The surface this binder covers is one face of a helix, the loop that follows it and the strand beyond. Acidic side chains lie close to a basic one, small polar and nonpolar patches sit between them, and a tryptophan stands exposed on the strand. The target is a copper chaperone from Bacteroidota, and the sequence may be one domain of a longer protein. The binder is a nanobody, a single antibody domain that reaches its target mainly through three loops, CDR1, CDR2 and CDR3. Everything below, structures and outcomes alike, is computed rather than measured: each change is judged by how a structure prediction model rates the resulting interface.

Target sequence: MSEFKFKTNINCNNCIRSVSGFIEEVPHLEKWEVNTDHQNKILNVVGDGLSAEAIIEAVEDAGYDIEIIKE

Starting binder sequence: QVQLQESGGGLVQAGGSLRLSCAASGNDEPFHEMGWYRQAPGKERELVASIFIRRGAIYADSVKGRFTISRDNAKNTVYLQMNSLKPEDTAVYYCAAIDLSKRHAPYDGLSSFDYWGQGTQVTVSS

In silico complex, binder last:
Amino acid sequence: MSEFKFKTNINCNNCIRSVSGFIEEVPHLEKWEVNTDHQNKILNVVGDGLSAEAIIEAVEDAGYDIEIIKE
Amino acid sequence: QVQLQESGGGLVQAGGSLRLSCAASGNDEPFHEMGWYRQAPGKERELVASIFIRRGAIYADSVKGRFTISRDNAKNTVYLQMNSLKPEDTAVYYCAAIDLSKRHAPYDGLSSFDYWGQGTQVTVSS
Repeated sequence: MSEFKFKTNINCNNCIRSVSGFIEEVPHLEKWEVNTDHQNKILNVVGDGLSAEAIIEAVEDAGYDIEIIKE
Repeated sequence: QVQLQESGGGLVQAGGSLRLSCAASGNDEPFHEMGWYRQAPGKERELVASIFIRRGAIYADSVKGRFTISRDNAKNTVYLQMNSLKPEDTAVYYCAAIDLSKRHAPYDGLSSFDYWGQGTQVTVSS
């Protein structure tokens, strides 16, 4: 089971909805959450066999910035 | 015809819990987003919580930590577990759903939902 966290600029509910149209297509994504109250707008994703690179591509395709948080 | 049917509303004492259910019917594909809005007398309808197919969720700040939204795609049903209820949570709760097949692009700046239930009353007494 893989879990990744990302710093983003996804800052509102409509922004989350926009991202959802792209991120929901990522294979193996099982659960995800954006904490827009956090200064870094943390995206947390979970899935068995989930690719962090696929998440990055989906969020960038939606028009938002994203950077993986190591560790 | 798409129908959303709410259940589980009622009267509860402050500090108590309720579980709302919303069963959808008439759709061929799971809705991209389903969720709950509420409207108290004299106030505008506001988002409570919503959930996507892959269980991404949005919560209003006023309910974070107290309410949990969940979804059973096989039953075409969404649930709202409401804990630690406060009198301020008193409202009519509406189930709502978004059908992306009606949209020409993923969320092009619109926030309105395509389908709404008739509402279920939740009353929290002090």

Residues are numbered sequentially along each chain, not by an antibody scheme. In the starting model, binder F52, in CDR2, lies across target I16, R17, S20, E24 and W32. Beside it, binder I58 covers N13, I16 and R17, while binder R54 reaches E24, V26 and L29. From CDR1, binder E33 forms a salt bridge with target R17, and H32 hydrogen-bonds to S20. Binder Y107, in CDR3, rests on R17 and S18, and framework K64 pairs with D37. This design is the first incumbent, and each variant is compared with the incumbent of its moment.

In this binder, S50E/F52W/R54G is predicted to reduce binding sharply, so the incumbent stays. All three positions are in CDR2. S50 only grazes target R17, F52 is the broad aromatic contact, and the R54 side chain hydrogen-bonds to the backbone of E24, V26 and L29. The model gives no dependable placement for the new residues. One likely contributor is glycine at 54, which has no side chain to make those bonds, but the three changes are not separated.

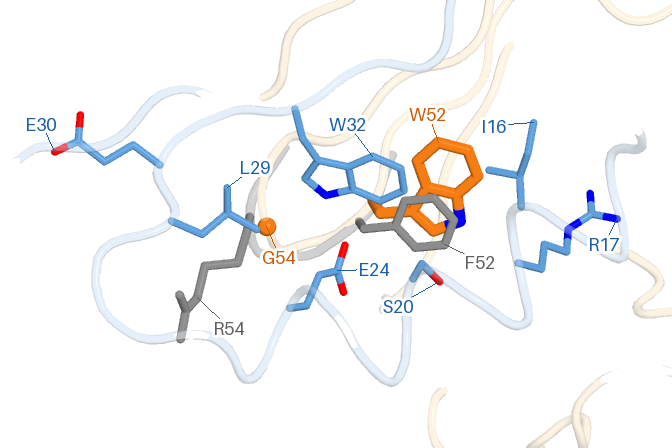
F52W and R54G in CDR2, with the old side chains in gray, the new ones in orange and target residues I16, R17, S20, E24, L29, E30 and W32 in blue. Throughout, dashed lines are the polar contacts of just the one model drawn; the discussion ignores those that don't recur across predictions.

Variant R54K: predicted affinity parity, and the incumbent is kept. Lysine at this CDR2 position holds the backbone hydrogen bond to target E24 and its side chain still bonds to the backbone of E24 and L29, though the bond to V26 goes. Nearby, binder D61 no longer sits close to the like-charged D37. Lysine probably substitutes well because it is also long and positively charged, which suits a site beside acidic E24.

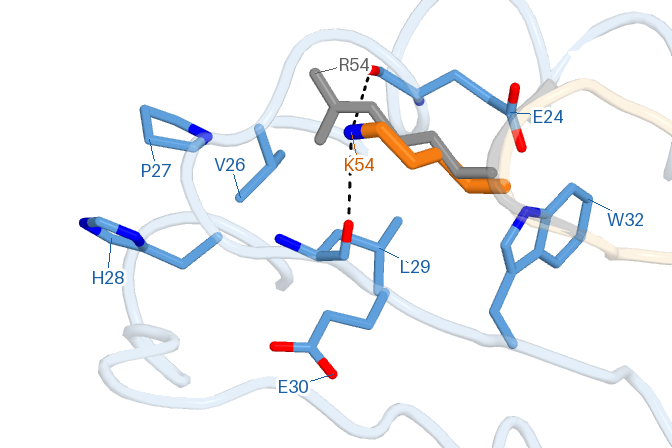
R54K in CDR2, shown with target residues E24, V26, P27, H28, L29, E30 and W32.

The binder bearing E33L is predicted to underperform the running best by a wide margin, and the change is dropped. E33, in CDR1, contacts target R17 and forms a salt bridge with it. Leucine is close in size but uncharged, and the model finds no trustworthy pose for it. Since this is a single change, the loss can be assigned to position 33; the likely reason is that R17 is left without its opposite charge.

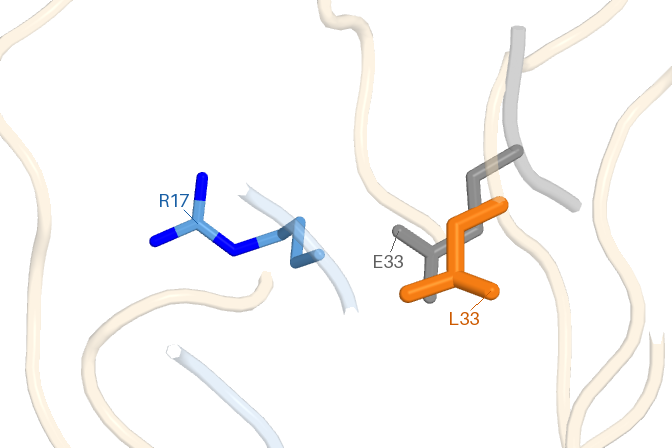
E33L in CDR1, shown with target residue R17.

In this binder, H32Q/E33D/I53L is predicted to reduce binding by a large amount, leaving the incumbent in place. H32 and E33 are neighbors in CDR1, touching target S20 and E24 and target R17 respectively; I53, in CDR2, offers a backbone hydrogen bond to E24. None of the replacements is placed reliably. Aspartate keeps the negative charge but is shorter than glutamate, so it may reach R17 less well. How much each change costs remains open.

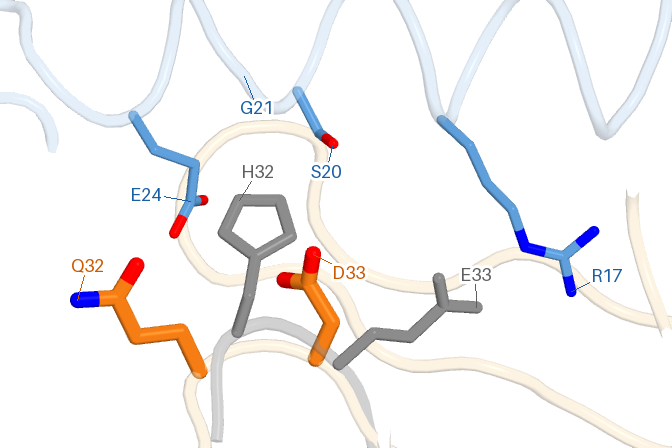
H32Q and E33D in CDR1, with the variant laid onto the earlier design's pose and target residues R17, S20, G21 and E24 drawn.

Variant F52Y/Y107S: large predicted affinity loss; neither change is kept. At 52, tyrosine adds a hydroxyl to the ring that covers I16, R17, S20, E24 and W32 of the target. At 107, in CDR3, serine takes away the ring that lies on R17 and S18. The new contacts cannot be read with confidence. The much smaller serine probably gives up contact area, though the pair does not show which change matters more.

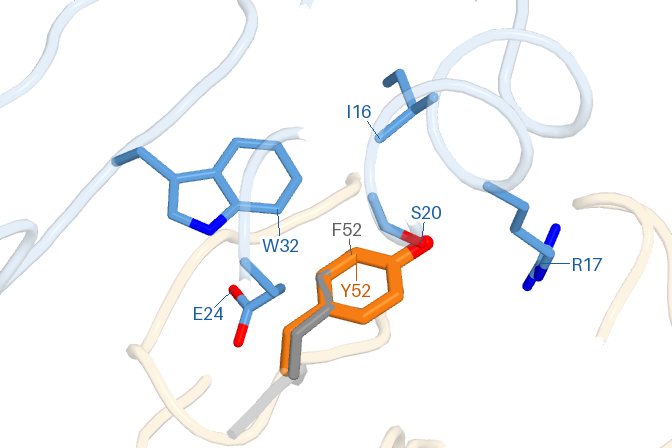
F52Y in CDR2, shown with target residues I16, R17, S20, E24 and W32.

The binder bearing F52H/R54Q is predicted to fall far short of the running best, which remains unchanged. Both changes are in CDR2. Histidine is a smaller, more polar ring than phenylalanine over the helix and W32, and glutamine lacks the positive charge that arginine holds near target E24. Again the model commits to no clear arrangement. Either difference could plausibly contribute, and the result does not divide the loss between them.

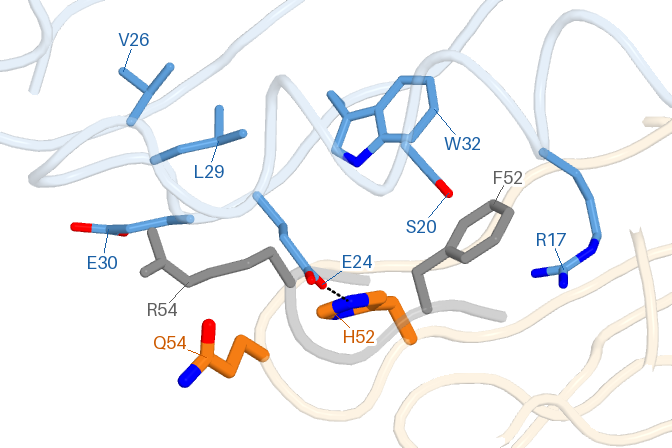
R54Q and F52H in CDR2, shown with target residues R17, S20, E24, V26, L29, E30 and W32.

In this binder, I58T is predicted to reduce binding strongly, and isoleucine is retained. I58, late in CDR2, lies against target N13, I16 and R17. Threonine is smaller and more polar, and its pose is uncertain. With only one residue altered, the loss belongs to this position, and the likely cause is reduced nonpolar contact, above all with I16.

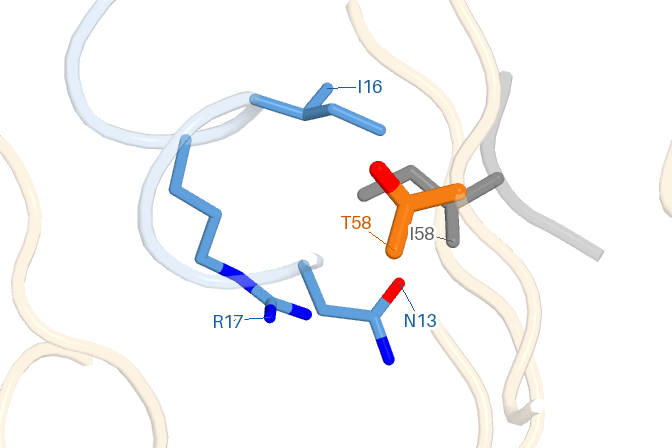
I58T in CDR2, shown with target residues N13, I16 and R17.

Variant G56A: predicted affinity gain, a plain one, and A56 is carried forward. Glycine at this CDR2 position only brushes target E24 and W32. Alanine rests against W32 and shares a backbone-to-backbone hydrogen bond with it, and R54 gains a bond of the same kind. The R54 side chain loses its bond to the V26 backbone, and D61 moves out of range of D37. The added methyl group probably helps by giving W32 a small nonpolar partner.

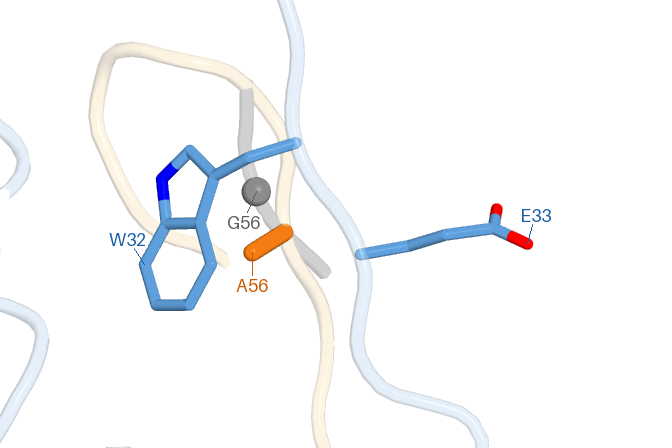
G56A in CDR2, shown with target residues W32 and E33.

The binder bearing R54K/R55G/H104F is predicted to outperform the running best, again plainly, and all three changes join the incumbent. K54 keeps the bonds to E24, L29 and W32 and regains a side-chain bond to the E24 backbone. R55 had lightly touched target E30 and W32; G55 lightly touches E24 and W32. Position 104, in CDR3, has no steady target contact before or after. These small shifts do not really explain the gain, and no single change can claim it.

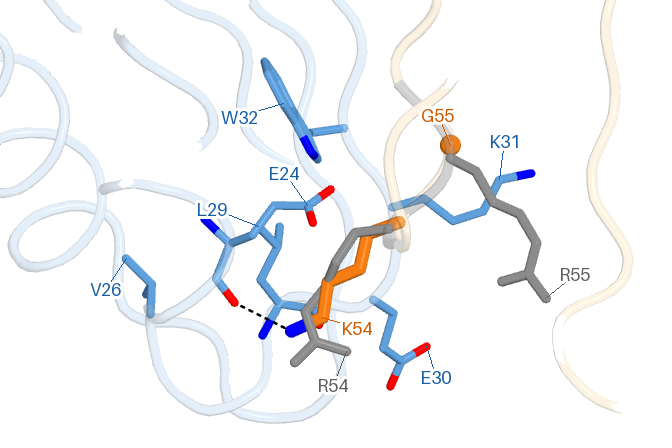
R54K and R55G in CDR2, shown with target residues E24, V26, L29, E30, K31 and W32.

In this binder, E33R/Y107E/F113L is predicted to reduce binding greatly, and the incumbent holds. In the incumbent, E33 pairs with target R17, while the CDR3 rings of Y107 and F113 also lie against that arginine. The variant yields no reliable contacts. Arginine at 33 would bring positive charge toward positive R17, a likely source of repulsion, but the two CDR3 changes may cost something as well.

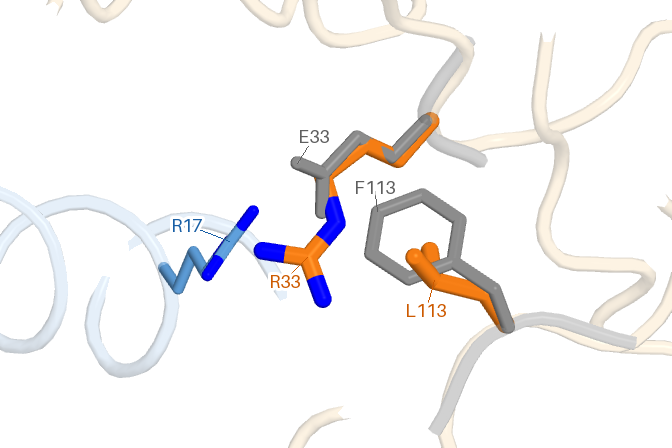
E33R in CDR1 and F113L in CDR3, with the variant laid onto the earlier design's pose and target residue R17 drawn.

Variant I58Q: large predicted affinity loss, so isoleucine stays. Here the new contacts can be read: Q58 still touches target N13 but leaves I16 and R17, and framework Y37 loses its hydrogen bond to R17. As with threonine at this position, a polar side chain is probably a poor replacement for a nonpolar one beside I16.

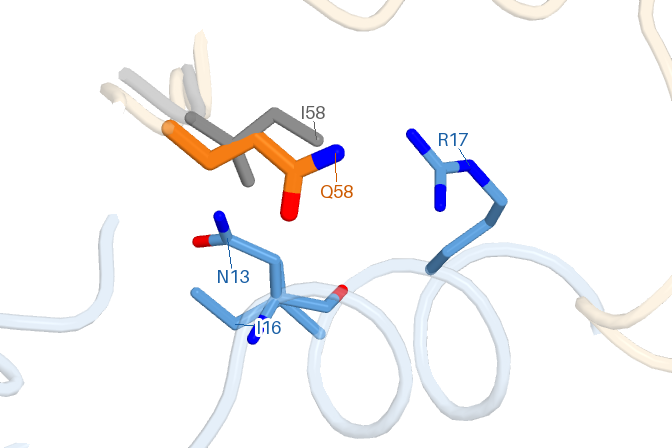
I58Q in CDR2, shown with target residues N13, I16 and R17.

The binder bearing K54R/G55R/L110E is predicted to perform about like the running best, and none of the three is adopted. R54 keeps most of the bonds made by K54, and R55 lightly touches E30, K31 and W32. E110, in CDR3, makes no steady contact. Elsewhere, binder R103 forms a salt bridge with target E25 and, like F104, rests on G21, while Y37 loses its bond to R17 and F52 leaves I16. These gains and losses may roughly cancel.

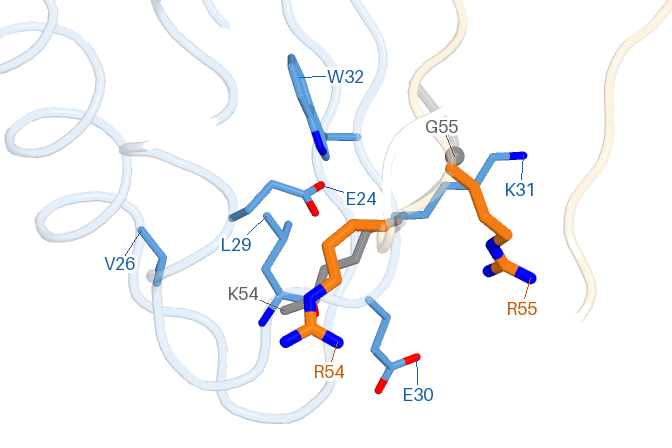
K54R and G55R in CDR2, shown with target residues E24, V26, L29, E30, K31 and W32.

In this binder, F52T/A56W/F113D is predicted to reduce binding severely, and the incumbent remains. F52 covers I16, R17, S20 and W32 of the target, A56 sits on W32, and F113 lies against R17. No new placement is dependable. Threonine at 52 removes an aromatic ring from the middle of the contact, which probably hurts, but tryptophan at 56 and aspartate at 113 cannot be cleared.

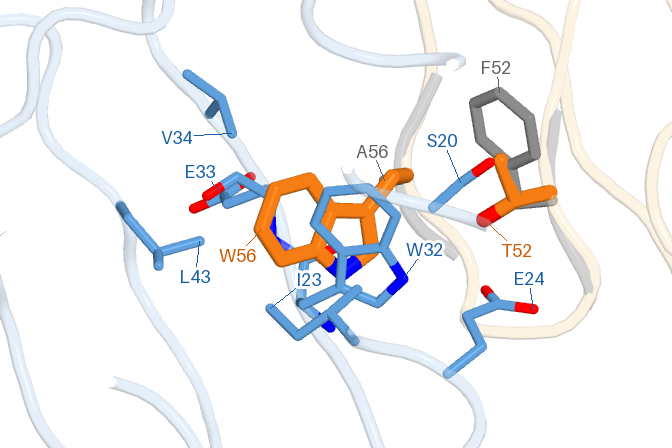
F52T and A56W in CDR2, with the variant laid onto the earlier design's pose and target residues S20, I23, E24, W32, E33, V34 and L43 drawn.

Variant K54N/F113W: large predicted affinity loss, with both changes discarded. K54 lies along E24, L29 and E30 of the target and bonds to the E24 and L29 backbone through its side chain. Asparagine is shorter and uncharged, so it probably serves this acidic neighborhood poorly. At 113, tryptophan replaces a smaller ring beside R17. The model resolves neither contact, and the two effects stay entangled.

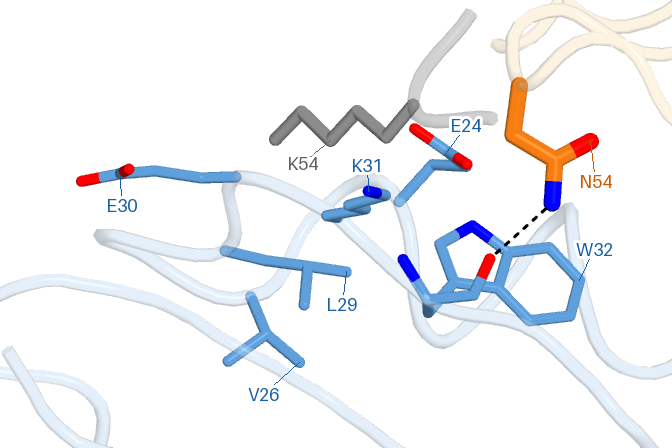
K54N in CDR2, shown with target residues E24, V26, L29, E30, K31 and W32.

The binder bearing P30I/A57T is predicted to outperform the running best by a plain margin, and both changes are carried forward. A57, in CDR2, had only skimmed target I16; T57 hydrogen-bonds to E33 through both backbone and side chain. Position 30, in CDR1, has no steady contact in either form. R103 now forms a salt bridge with E25, and F104 rests on G21 and F22, although E33 and F52 each give up some contact. The polar threonine probably helps by meeting polar E33, but P30I is not ruled out as a contributor.

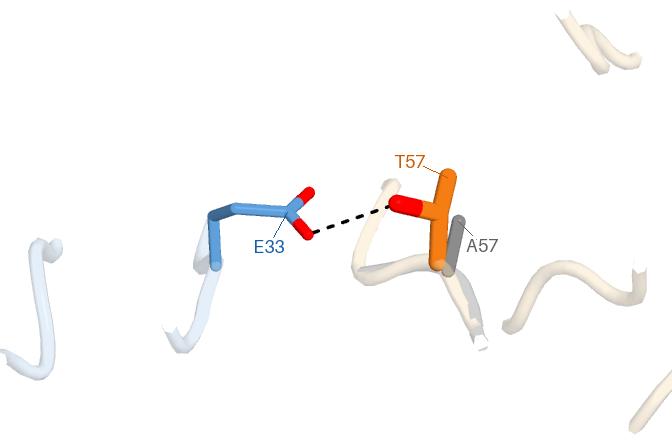
A57T in CDR2, shown with target residue E33.

In this binder, T57I/F104Y is predicted to reduce binding heavily, and neither change is accepted. I57 loses both hydrogen bonds to target E33 and only skims I16. Y104, in CDR3, stays against G21, F22 and E25 and adds a hydrogen bond to E25, while F52 loses W32. The contacts point to position 57, where a nonpolar side chain cannot replace threonine's polar one, but the pairing leaves this unproven.

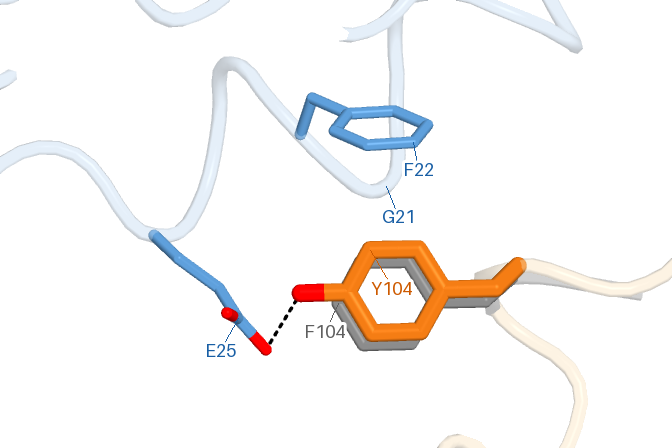
F104Y in CDR3, shown with target residues G21, F22 and E25.

Variant H32S/F52Y/K54F: large predicted affinity loss; the incumbent is untouched. H32 bonds to target S20, F52 covers R17, S20 and W32, and K54 holds the E24 and L29 region. The replacements have no settled pose. Phenylalanine at 54 brings bulk without positive charge to a site beside E24 and E30, a probable weakness, though serine at 32 and tyrosine at 52 share the uncertainty.

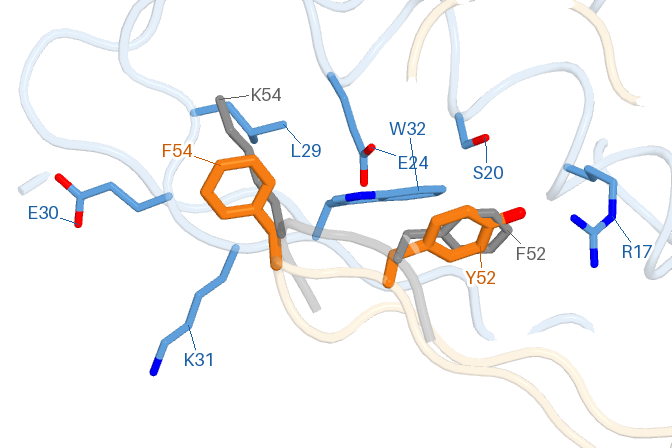
K54F and F52Y in CDR2, shown with target residues R17, S20, E24, L29, E30, K31 and W32.

The binder bearing I58V/Y107I/F113I is predicted to underperform the running best by a wide margin, and it is set aside. V58 keeps N13 and I16 but loses R17. I107 still rests on N14 and R17, and I113 loses a light touch on R17. Valine is slightly smaller than isoleucine, which may account for part of the lost contact, yet such modest shifts do not fully explain so large a drop.

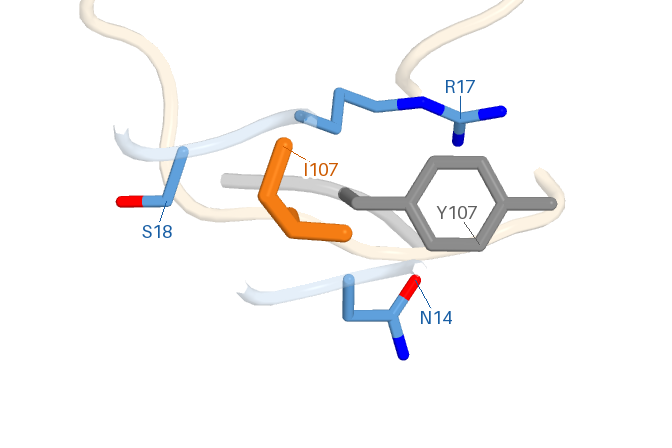
Y107I in CDR3, shown with target residues N14, R17 and S18.

The best design overall is therefore the incumbent that carries P30I, R54K, R55G, G56A, A57T and H104F. It is predicted to be far better than the starting binder, and the model places its interface with confidence.

Final binder sequence: QVQLQESGGGLVQAGGSLRLSCAASGNDEIFHEMGWYRQAPGKERELVASIFIKGATIYADSVKGRFTISRDNAKNTVYLQMNSLKPEDTAVYYCAAIDLSKRFAPYDGLSSFDYWGQGTQVTVSS

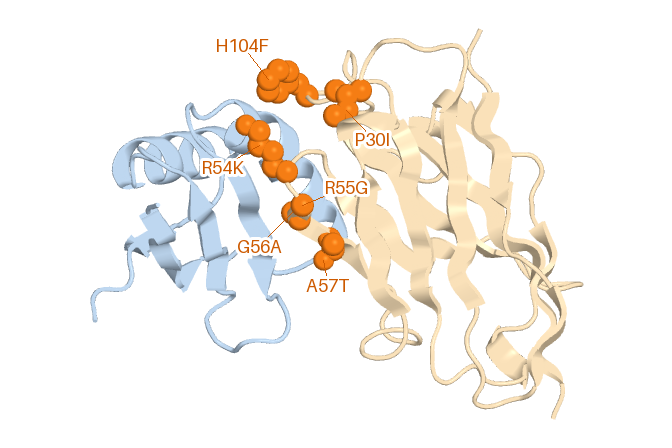
The whole final complex, with the target in pale blue, the binder in pale orange and the side chains that differ from the start as orange spheres.

What this target wants, as far as the predictions show, is a binder whose charges and nonpolar surfaces each meet their proper partners. The clearest requirements come from single changes. At 33 the predictions favor glutamate, facing target R17: leucine alone is costly, and the variants with aspartate or arginine also fall, though in company. At 58 they favor isoleucine against N13, I16 and R17: threonine and glutamine each fail alone, and valine fails within a group. At 56, alanine improves on glycine beside W32, while the one variant with tryptophan there does badly alongside other changes.

Position 54 favors a long, positively charged side chain near E24, L29 and E30. Lysine and arginine look interchangeable, whereas every variant with glycine, glutamine, asparagine or phenylalanine loses, always with other changes present. At 57, threonine is favored for its hydrogen bonds to E33, with the reservation that both its arrival and its replacement by isoleucine come with a second change.

The aromatic positions call for more caution. Every variant that replaces F52, Y107 or F113 is predicted to be much worse, even when another ring takes the place of F52 or F113, but none of these changes is tested alone. Keeping all three is the safer reading. The same holds for H32, beside S20. F104 rests on G21, F22 and E25 in the final model, and R103 pairs with E25; the share of the gain due to H104F is unknown. K64, paired with D37, is never varied, so its importance is untested.

The predictions therefore favor keeping negative charge opposite R17, positive charge near the acidic E24, E25 and E30, nonpolar bulk beside I16, and a small residue against W32. They warn against polar substitutes at 58 and against losing the charge at 33 or 54. Whether any of these designs binds in reality remains unknown.